A protein surface that mixes exposed strands with loops poses an awkward chemical problem. A binder has to cover greasy side chains while finding partners for the polar and charged groups it strips of water, all in a single orientation. Here the target is a DUF295 domain-containing protein from Strongyloidea, possibly just one domain of it, and the binder is a nanobody.

Target sequence: MLSPIATVLLVVLVEWTTSSSSSCDPHLLELCPRCCAMLFSNYDCDIKEVLRLKVNGNGVLGAIWDDAPVAAIVRSGCLLELWDFRNQTGSHRSFGLDGYEIYQFDRYGFESVASSARCTCIK

Starting nanobody: QVQLVESGGGLVQAGGSLRLSCAASGYTGSIKFVGWYRQAPGKERELVAGILISNGSTYYADSVKGRFTISRDNAKNTVYLQMNSLKPEDTAVYYCAALDRLRPGYLYWGQGTQVTVSS

Structure prediction before any mutation:
């Protein structure tokens, strides 16, 4: 006879694991096959508010997105670099090539800081 | 903490060669990528060559392909940039940078070494 406590713990663990959700999914990169990275102005990675950074494009972040990005999805094999000034100077952060694909910039002291970017893919 | 020290820069005639070294010290076991960047006066810092530590895959900027070779000596914790057929436009400060899995979001940087290619 299973104890009532063991049954409750199993149900809680299953519900916790099955009710866990993330709207930020690296498969969003399939919507832009030429993208090196996607920058978001929200932590839910809402594609209605995304800046697409292309492979082999210029490495300069557009002025509309100045101080806006809070999260990114970076394609495997690519390196996203961010700066707080528009001329790629000042504080600098690098995301990618470390086994992660999703980055929340508040964890790096870079929430709503970036004004320029460069994205480079290393096969 | 990881410390990076570049060496091997200097003055060289066009068509000549230099070999840059990037020696890593400290806790180096979680470094996943090492890159050579360069910055000429008035220009943005650019990645010119890089190597992934896990499988040895390399990257070269188009401006240096066929002339520059990145390589690694695991026993010495050192990454090299062999620069051949140097041109005046290769003149820059060259920086070694390392990406550490345990410090995501940041690169470790060396102090830089000057390379000057005279015509």
């Amino acid at each position: 006879m299973l104890s009532p406590i063991a049954t409750v713990l199993l149900v809680v663990l299953v519900e916790w694991t099955t009710s866990s959700s993330s709207s930020c999914d690296p498969h969003l990169l399939e919507l832009c096959p030429r993208c090196c990275a996607m920058l978001f102005s929200n932590y839910d990675c809402d594609i209605k508010e995304v800046l697409r950074l292309k492979v082999n494009g210029n490495g300069v972040l557009g002025a509309i997105w100045d101080d806006a990005p809070v999260a990114a999805i970076v394609r495997s094999g690519c390196l996203l670099e961010l700066w707080d000034f528009r001329n790629q100077t000042g504080s600098h952060r690098s995301f990618g090539l470390d086994g992660y694909e999703i980055y929340q910039f508040d964890r790096y002291g870079f929430e709503s800081v970036a004004s320029s970017a460069r994205c480079t893919c290393i096969k | 903490q990881v410390q990076l020290v570049e060496s091997g820069g200097g003055l060289v005639q066009a068509g000549g060669s230099l070999r840059l070294s990037c020696a890593a010290s400290g806790y180096t076991g979680s470094i996943k990528f090492v890159g050579w960047y360069r910055q000429a006066p008035g220009k943005e810092r650019e990645l010119v060559a890089g190597i992934l530590i896990s499988n040895g895959s390399t990257y070269y900027a188009d401006s240096v392909k066929g002339r520059f070779t990145i390589s690694r000596d695991n026993a010495k914790n050192t990454v090299y940039l062999q620069m051949n057929s140097l041109k005046p436009e290769d003149t820059a400060v060259y920086y070694c940078a390392a990406l550490d899995r345990l410090r995501p979001g940041y690169l470790y940087w060396g102090q830089g070494t000057q390379v000057t290619v005279s015509s």

None of these binders has been made or assayed, so every structure and outcome is computed. Residues are numbered sequentially along each chain, not by an antibody scheme. Each variant is compared with its parent, the best design so far. The starting nanobody has no reliably modelled position on the target.

## Variant 1: position 59

What does Y to V at position 59 do? The binder's Y59 lies in CDR2, the second of three binding loops, and has no contacts that can yet be trusted.

Prediction: The substitution is predicted to be harmful, and the parent stays. Valine trades an aromatic ring for a short branch, but with neither design firmly placed, the cause is unclear.

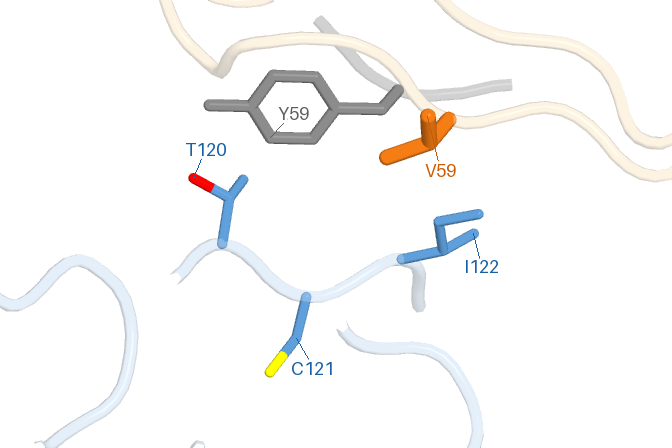
Y to V at position 59 near target T120, C121 and I122, with the old side chain gray, the new one orange and target residues blue. Only one of the repeated predictions is pictured each time, with dashes for its possible hydrogen bonds; the text goes by what most predictions agree on, which may be fewer bonds.

## Variant 2: position 106

How does the binder respond to Y to G at position 106, a CDR3 residue whose partners are undetermined?

Prediction: This is predicted to be harmful, so tyrosine remains. Glycine removes the side chain and generally loosens a loop, though no dependable pose shows whether either effect matters.

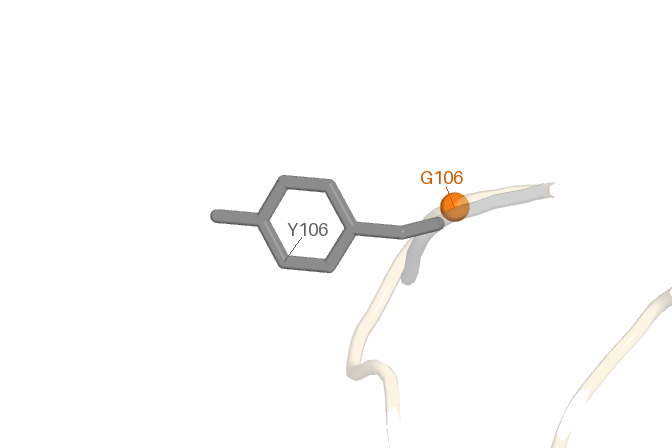
Y to G at position 106, with the old binder laid onto the new pose and no target residue near enough to draw.

## Variant 3: positions 52 and 59

What follows from L to A at position 52 together with Y to W at position 59? Neither CDR2 residue has established contacts.

Prediction: The pair is predicted to be harmful and is dropped. One side chain shrinks as the other grows, the docking stays uncertain, and their effects cannot be separated.

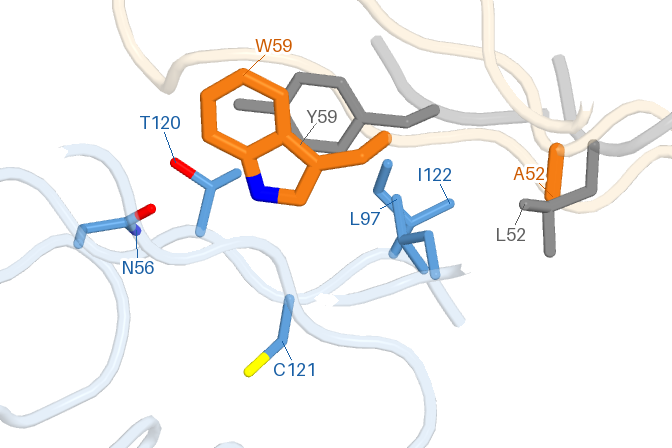
L to A at position 52 and Y to W at position 59, with target N56, L97, T120, C121 and I122.

## Variant 4: position 105

What happens with G to P at position 105, a flexible point in CDR3 with no assignable target partner?

Prediction: Proline is predicted to be harmful, leaving the parent in place. It restricts the backbone and removes an amide hydrogen, either of which might matter, but the model offers no settled interface to inspect.

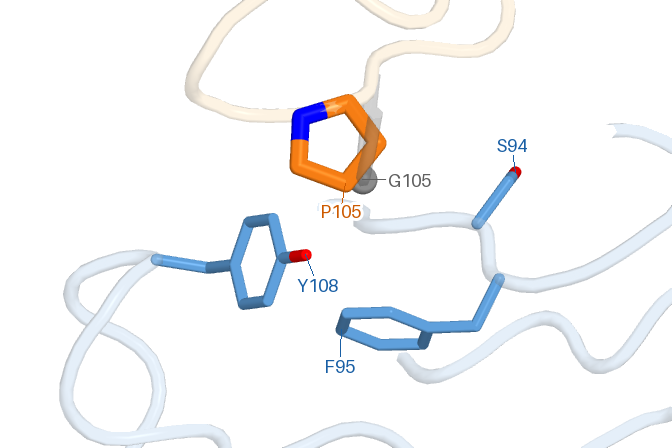
G to P at position 105, with target S94, F95 and Y108.

## Variant 5: position 105

How does G to D at position 105 compare with the same unplaced glycine?

Prediction: A harmful effect is predicted, and aspartate is not kept. A charge is costly to bury, although that explanation is speculative while the binder's orientation is unresolved.

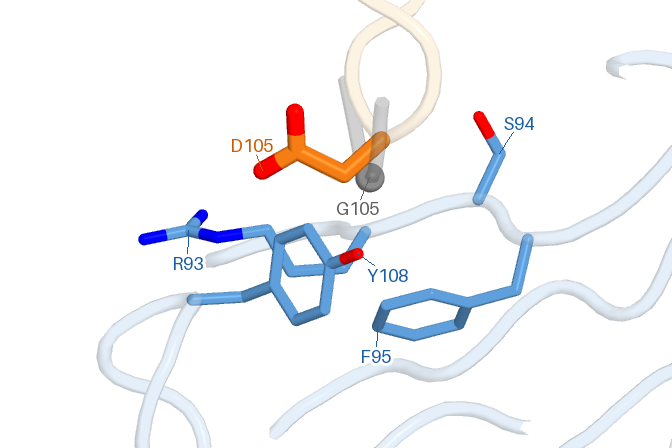
G to D at position 105, with target R93, S94, F95 and Y108.

## Variant 6: positions 56 and 104

What about G to D at position 56 in CDR2, plus P to N at position 104 in CDR3? What either original residue touches is unknown.

Prediction: Together they are predicted to be harmful, and neither carries forward. Both add polarity and alter backbone freedom, but there are no trustworthy contacts to explain the result.

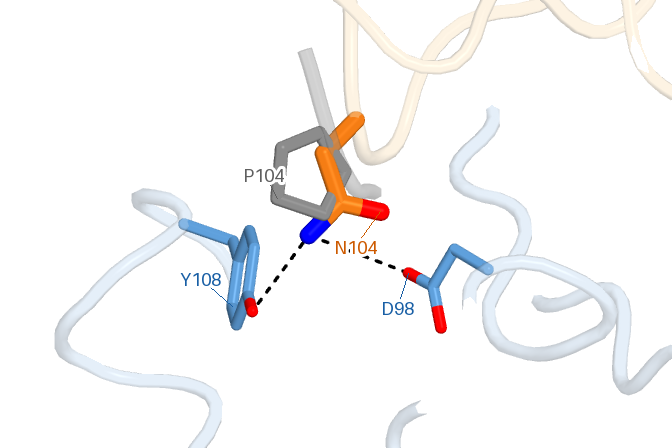
P to N at position 104, with target D98 and Y108.

## Variant 7: positions 105 and 107

What comes of G to S at position 105 with L to K at position 107, two CDR3 sites still lacking defined partners?

Prediction: The combination is predicted to be harmful, so the starting design remains the parent. Adding a hydroxyl and a positive charge yields no clear pose, and neither can be blamed alone.

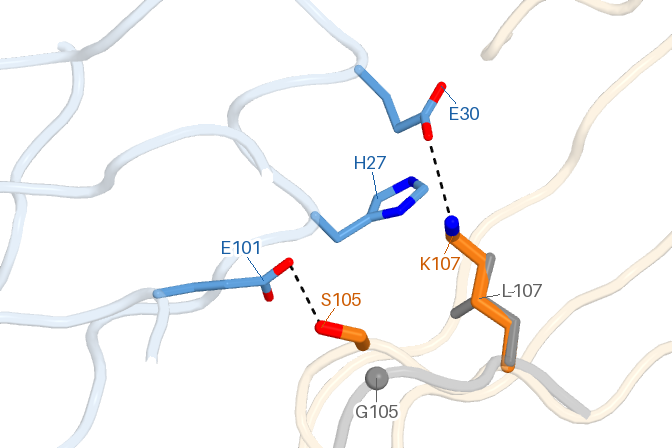
G to S at position 105 and L to K at position 107, with the old binder laid onto the new pose near target H27, E30 and E101.

## Variant 8: position 105

What does G to A at position 105 do? It adds a methyl group to a CDR3 residue with no established contacts.

Prediction: Alanine is predicted to be helpful, and this variant becomes the parent. The binder now takes a credible pose, with A105 making a backbone-to-backbone hydrogen bond to target S94 and resting against target F95 and Y108. Alanine probably suits this spot because it is small and nonpolar and leaves the backbone free to pair.

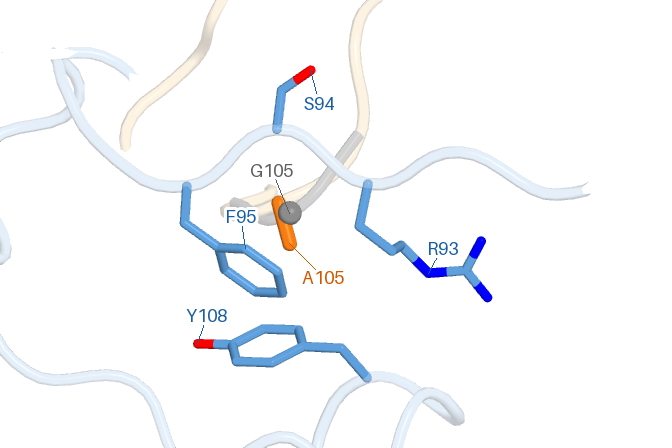
G to A at position 105, with target R93, S94, F95 and Y108.

## Variant 9: positions 99 and 104

How does CDR3 take L to D at position 99 and P to Y at position 104? Binder L99 only grazes target L79, S94, G96 and L97, while binder P104 sits against target Y100 and Y108.

Prediction: The pair is predicted to be very harmful and is discarded. The defined pose is lost. Aspartate may be unwelcome near the target's leucines and acidic D98, or tyrosine may crowd the target's rings; the effects are not separable.

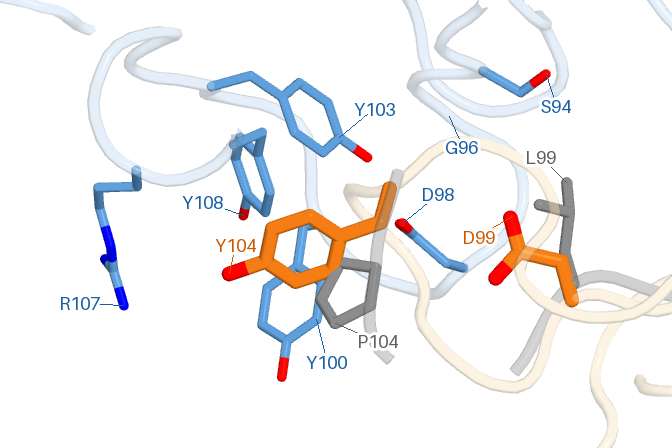
L to D at position 99 and P to Y at position 104, laid onto the parent's pose, with target residues including S94, D98, Y100 and Y108.

## Variant 10: position 32

What is the effect of K to F at position 32 in CDR1, where lysine lies against target D98?

Prediction: This substitution is predicted to be helpful and is carried forward. F32 touches target L97 as well as D98, suggesting that reaching L97 is worth more than a positive charge here. Elsewhere, binder Y37 meets target E81 and binder L99 settles against target S94, while binder L52 loses target I122.

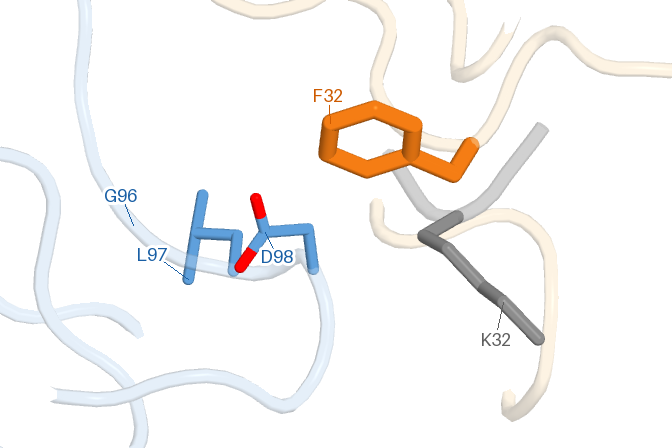
K to F at position 32, with target G96, L97 and D98.

## Variant 11: position 56

What does G to D at position 56 do alone? This CDR2 glycine makes no consistent contact with the target.

Prediction: It is predicted to be harmless but brings no gain, so the parent stands. Aspartate finds no lasting partner either. That casts suspicion on the asparagine in variant 6, although the parent there is different.

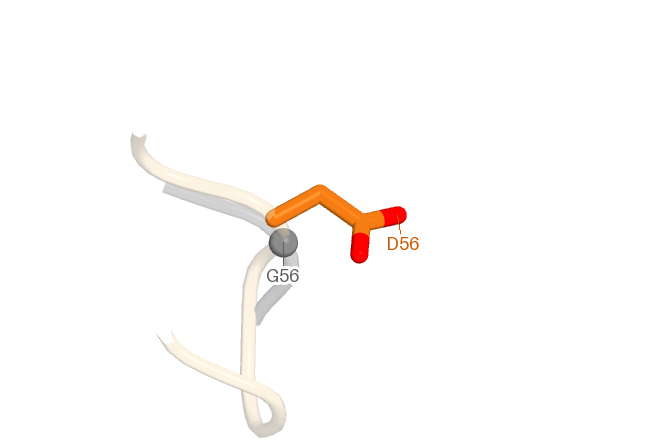
G to D at position 56, with no target residue close enough to show.

## Variant 12: positions 32 and 99

What results from F to N at position 32 and L to V at position 99? In CDR1, F32 leans on target L97 and D98; in CDR3, L99 contacts target S94.

Prediction: A strongly helpful effect is predicted, and both substitutions enter the parent. N32 hydrogen-bonds to the backbone of target L97, while V99 lies against target L97 and D98. Binder L52 regains target I122, binder R101 meets target D98, and binder P104 picks up target Y100.

A directional bond beside a compact hydrophobic group may fit this target loop more closely, but neither substitution can claim the gain alone.

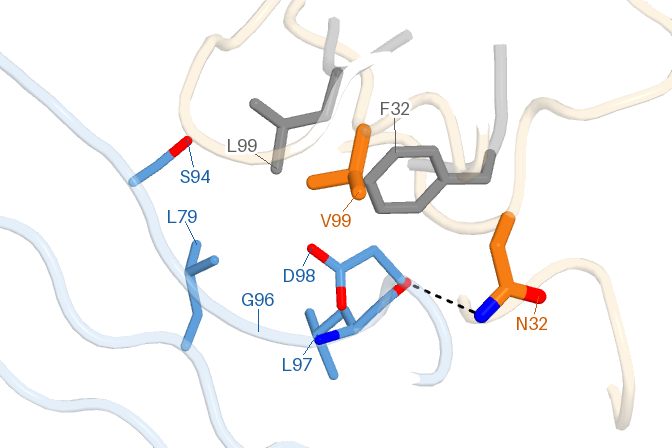
F to N at position 32 and L to V at position 99, with target L79, S94, G96, L97 and D98.

## Variant 13: position 56

How does G to D at position 56 fare in this parent, where the glycine still has no regular target partner?

Prediction: Again it is predicted to be harmless, with essentially no change, and glycine is retained. D56 stays unengaged, which probably explains why its charge matters so little.

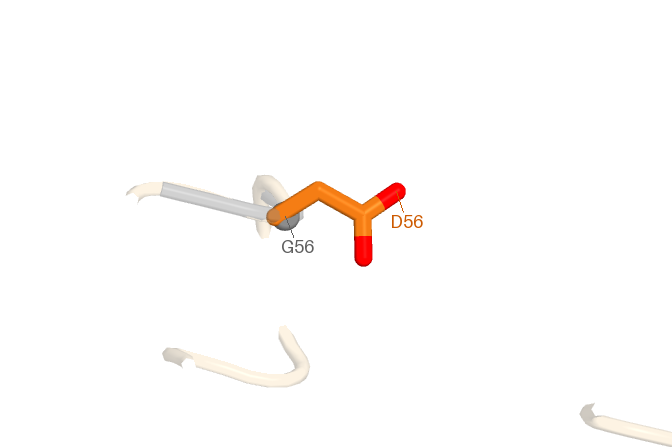
G to D at position 56, with no target residue within drawing range.

## Variant 14: position 105

What happens on reverting A to G at position 105? In CDR3, A105 pairs with the backbone of target S94 and touches target F95 and Y108.

Prediction: The reversal is predicted to be harmless, about level with the parent, which keeps alanine. Glycine preserves the hydrogen bond but loses the aromatic contacts. The methyl group that helps in variant 8 may be dispensable once other contacts hold the binder in place.

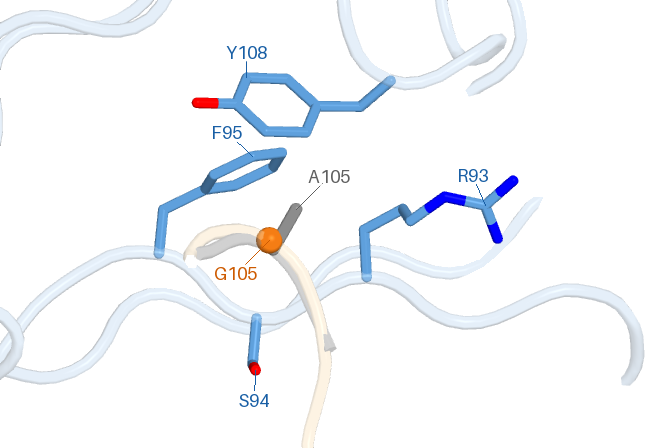
A to G at position 105, with target R93, S94, F95 and Y108.

## Variant 15: positions 55 and 104

What do N to D at position 55 and P to V at position 104 do together? N55 in CDR2 has no persistent contact, and P104 in CDR3 rests on target Y100 and Y108.

Prediction: They are predicted to be helpful, giving a new parent. D55 forms a salt bridge with target K123, which binder L52 and S57 now also touch. V104 reaches target Y103 in addition to Y100 and Y108.

Hydrogen bonds are lost between binder R45 and target R118, and between binder Y106 and the backbone of target Y108. The charge pair, the broader packing or both apparently outweigh those losses.

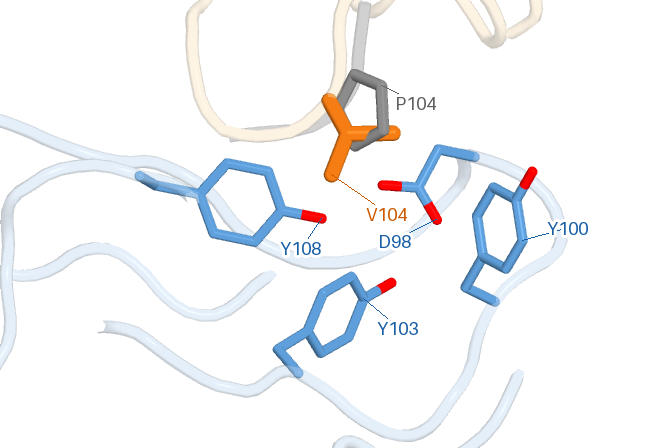
P to V at position 104, with target D98, Y100, Y103 and Y108.

## Variant 16: position 59

What does Y to F at position 59 change? This CDR2 tyrosine lies across target T120 and I122.

Prediction: Removing the hydroxyl is predicted to be harmless, with no real advantage, so tyrosine stays. F59 touches the same residues, suggesting that the ring does the work. The earlier setbacks with valine and tryptophan fit a preference for this size, though tryptophan is never tried alone.

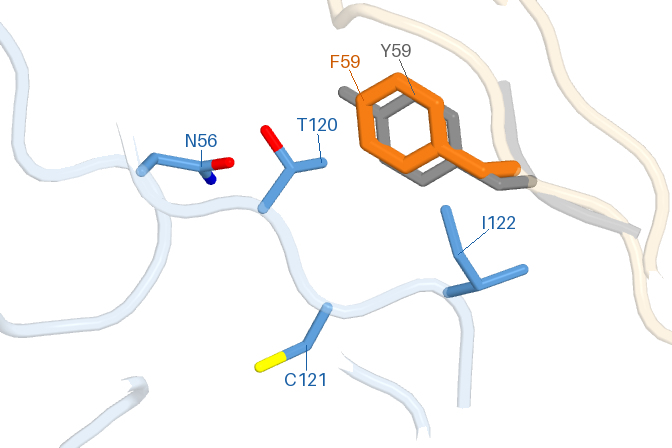
Y to F at position 59, with target N56, T120, C121 and I122.

## The resulting design

Variant 15 is the best overall, predicted to be far better than the start and to have a well-defined interface. It carries K to N at position 32, N to D at position 55, L to V at position 99, P to V at position 104 and G to A at position 105.

Final sequence: QVQLVESGGGLVQAGGSLRLSCAASGYTGSINFVGWYRQAPGKERELVAGILISDGSTYYADSVKGRFTISRDNAKNTVYLQMNSLKPEDTAVYYCAAVDRLRVAYLYWGQGTQVTVSS

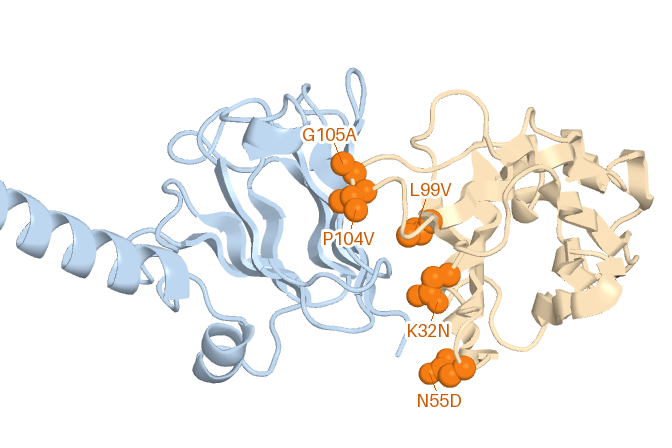
The final complex, with the target pale blue, the binder pale orange and side chains that differ from the start as orange spheres.

## What does this target want from a binder?

The predictions favor a small residue at binder position 105 whose backbone pairs with target S94: alanine, or glycine in an established interface. They also favor compact hydrophobic groups at position 104, against the target's tyrosines, and at position 99, against target L97 and D98. Position 32 suits a hydrogen-bond partner for the target's L97 backbone, and position 55 an acid facing target K123. These last four preferences rest on paired substitutions.

In support, binder F33, L52 and Y59 cover target I122, while binder Y37 and Y106 hydrogen-bond to target E81 and R93, respectively.

The predictions argue against proline or aspartate at binder position 105 and against removing the rings at 59 or 106, though that evidence comes from designs with uncertain poses. They weigh most heavily against combining aspartate at 99 with tyrosine at 104.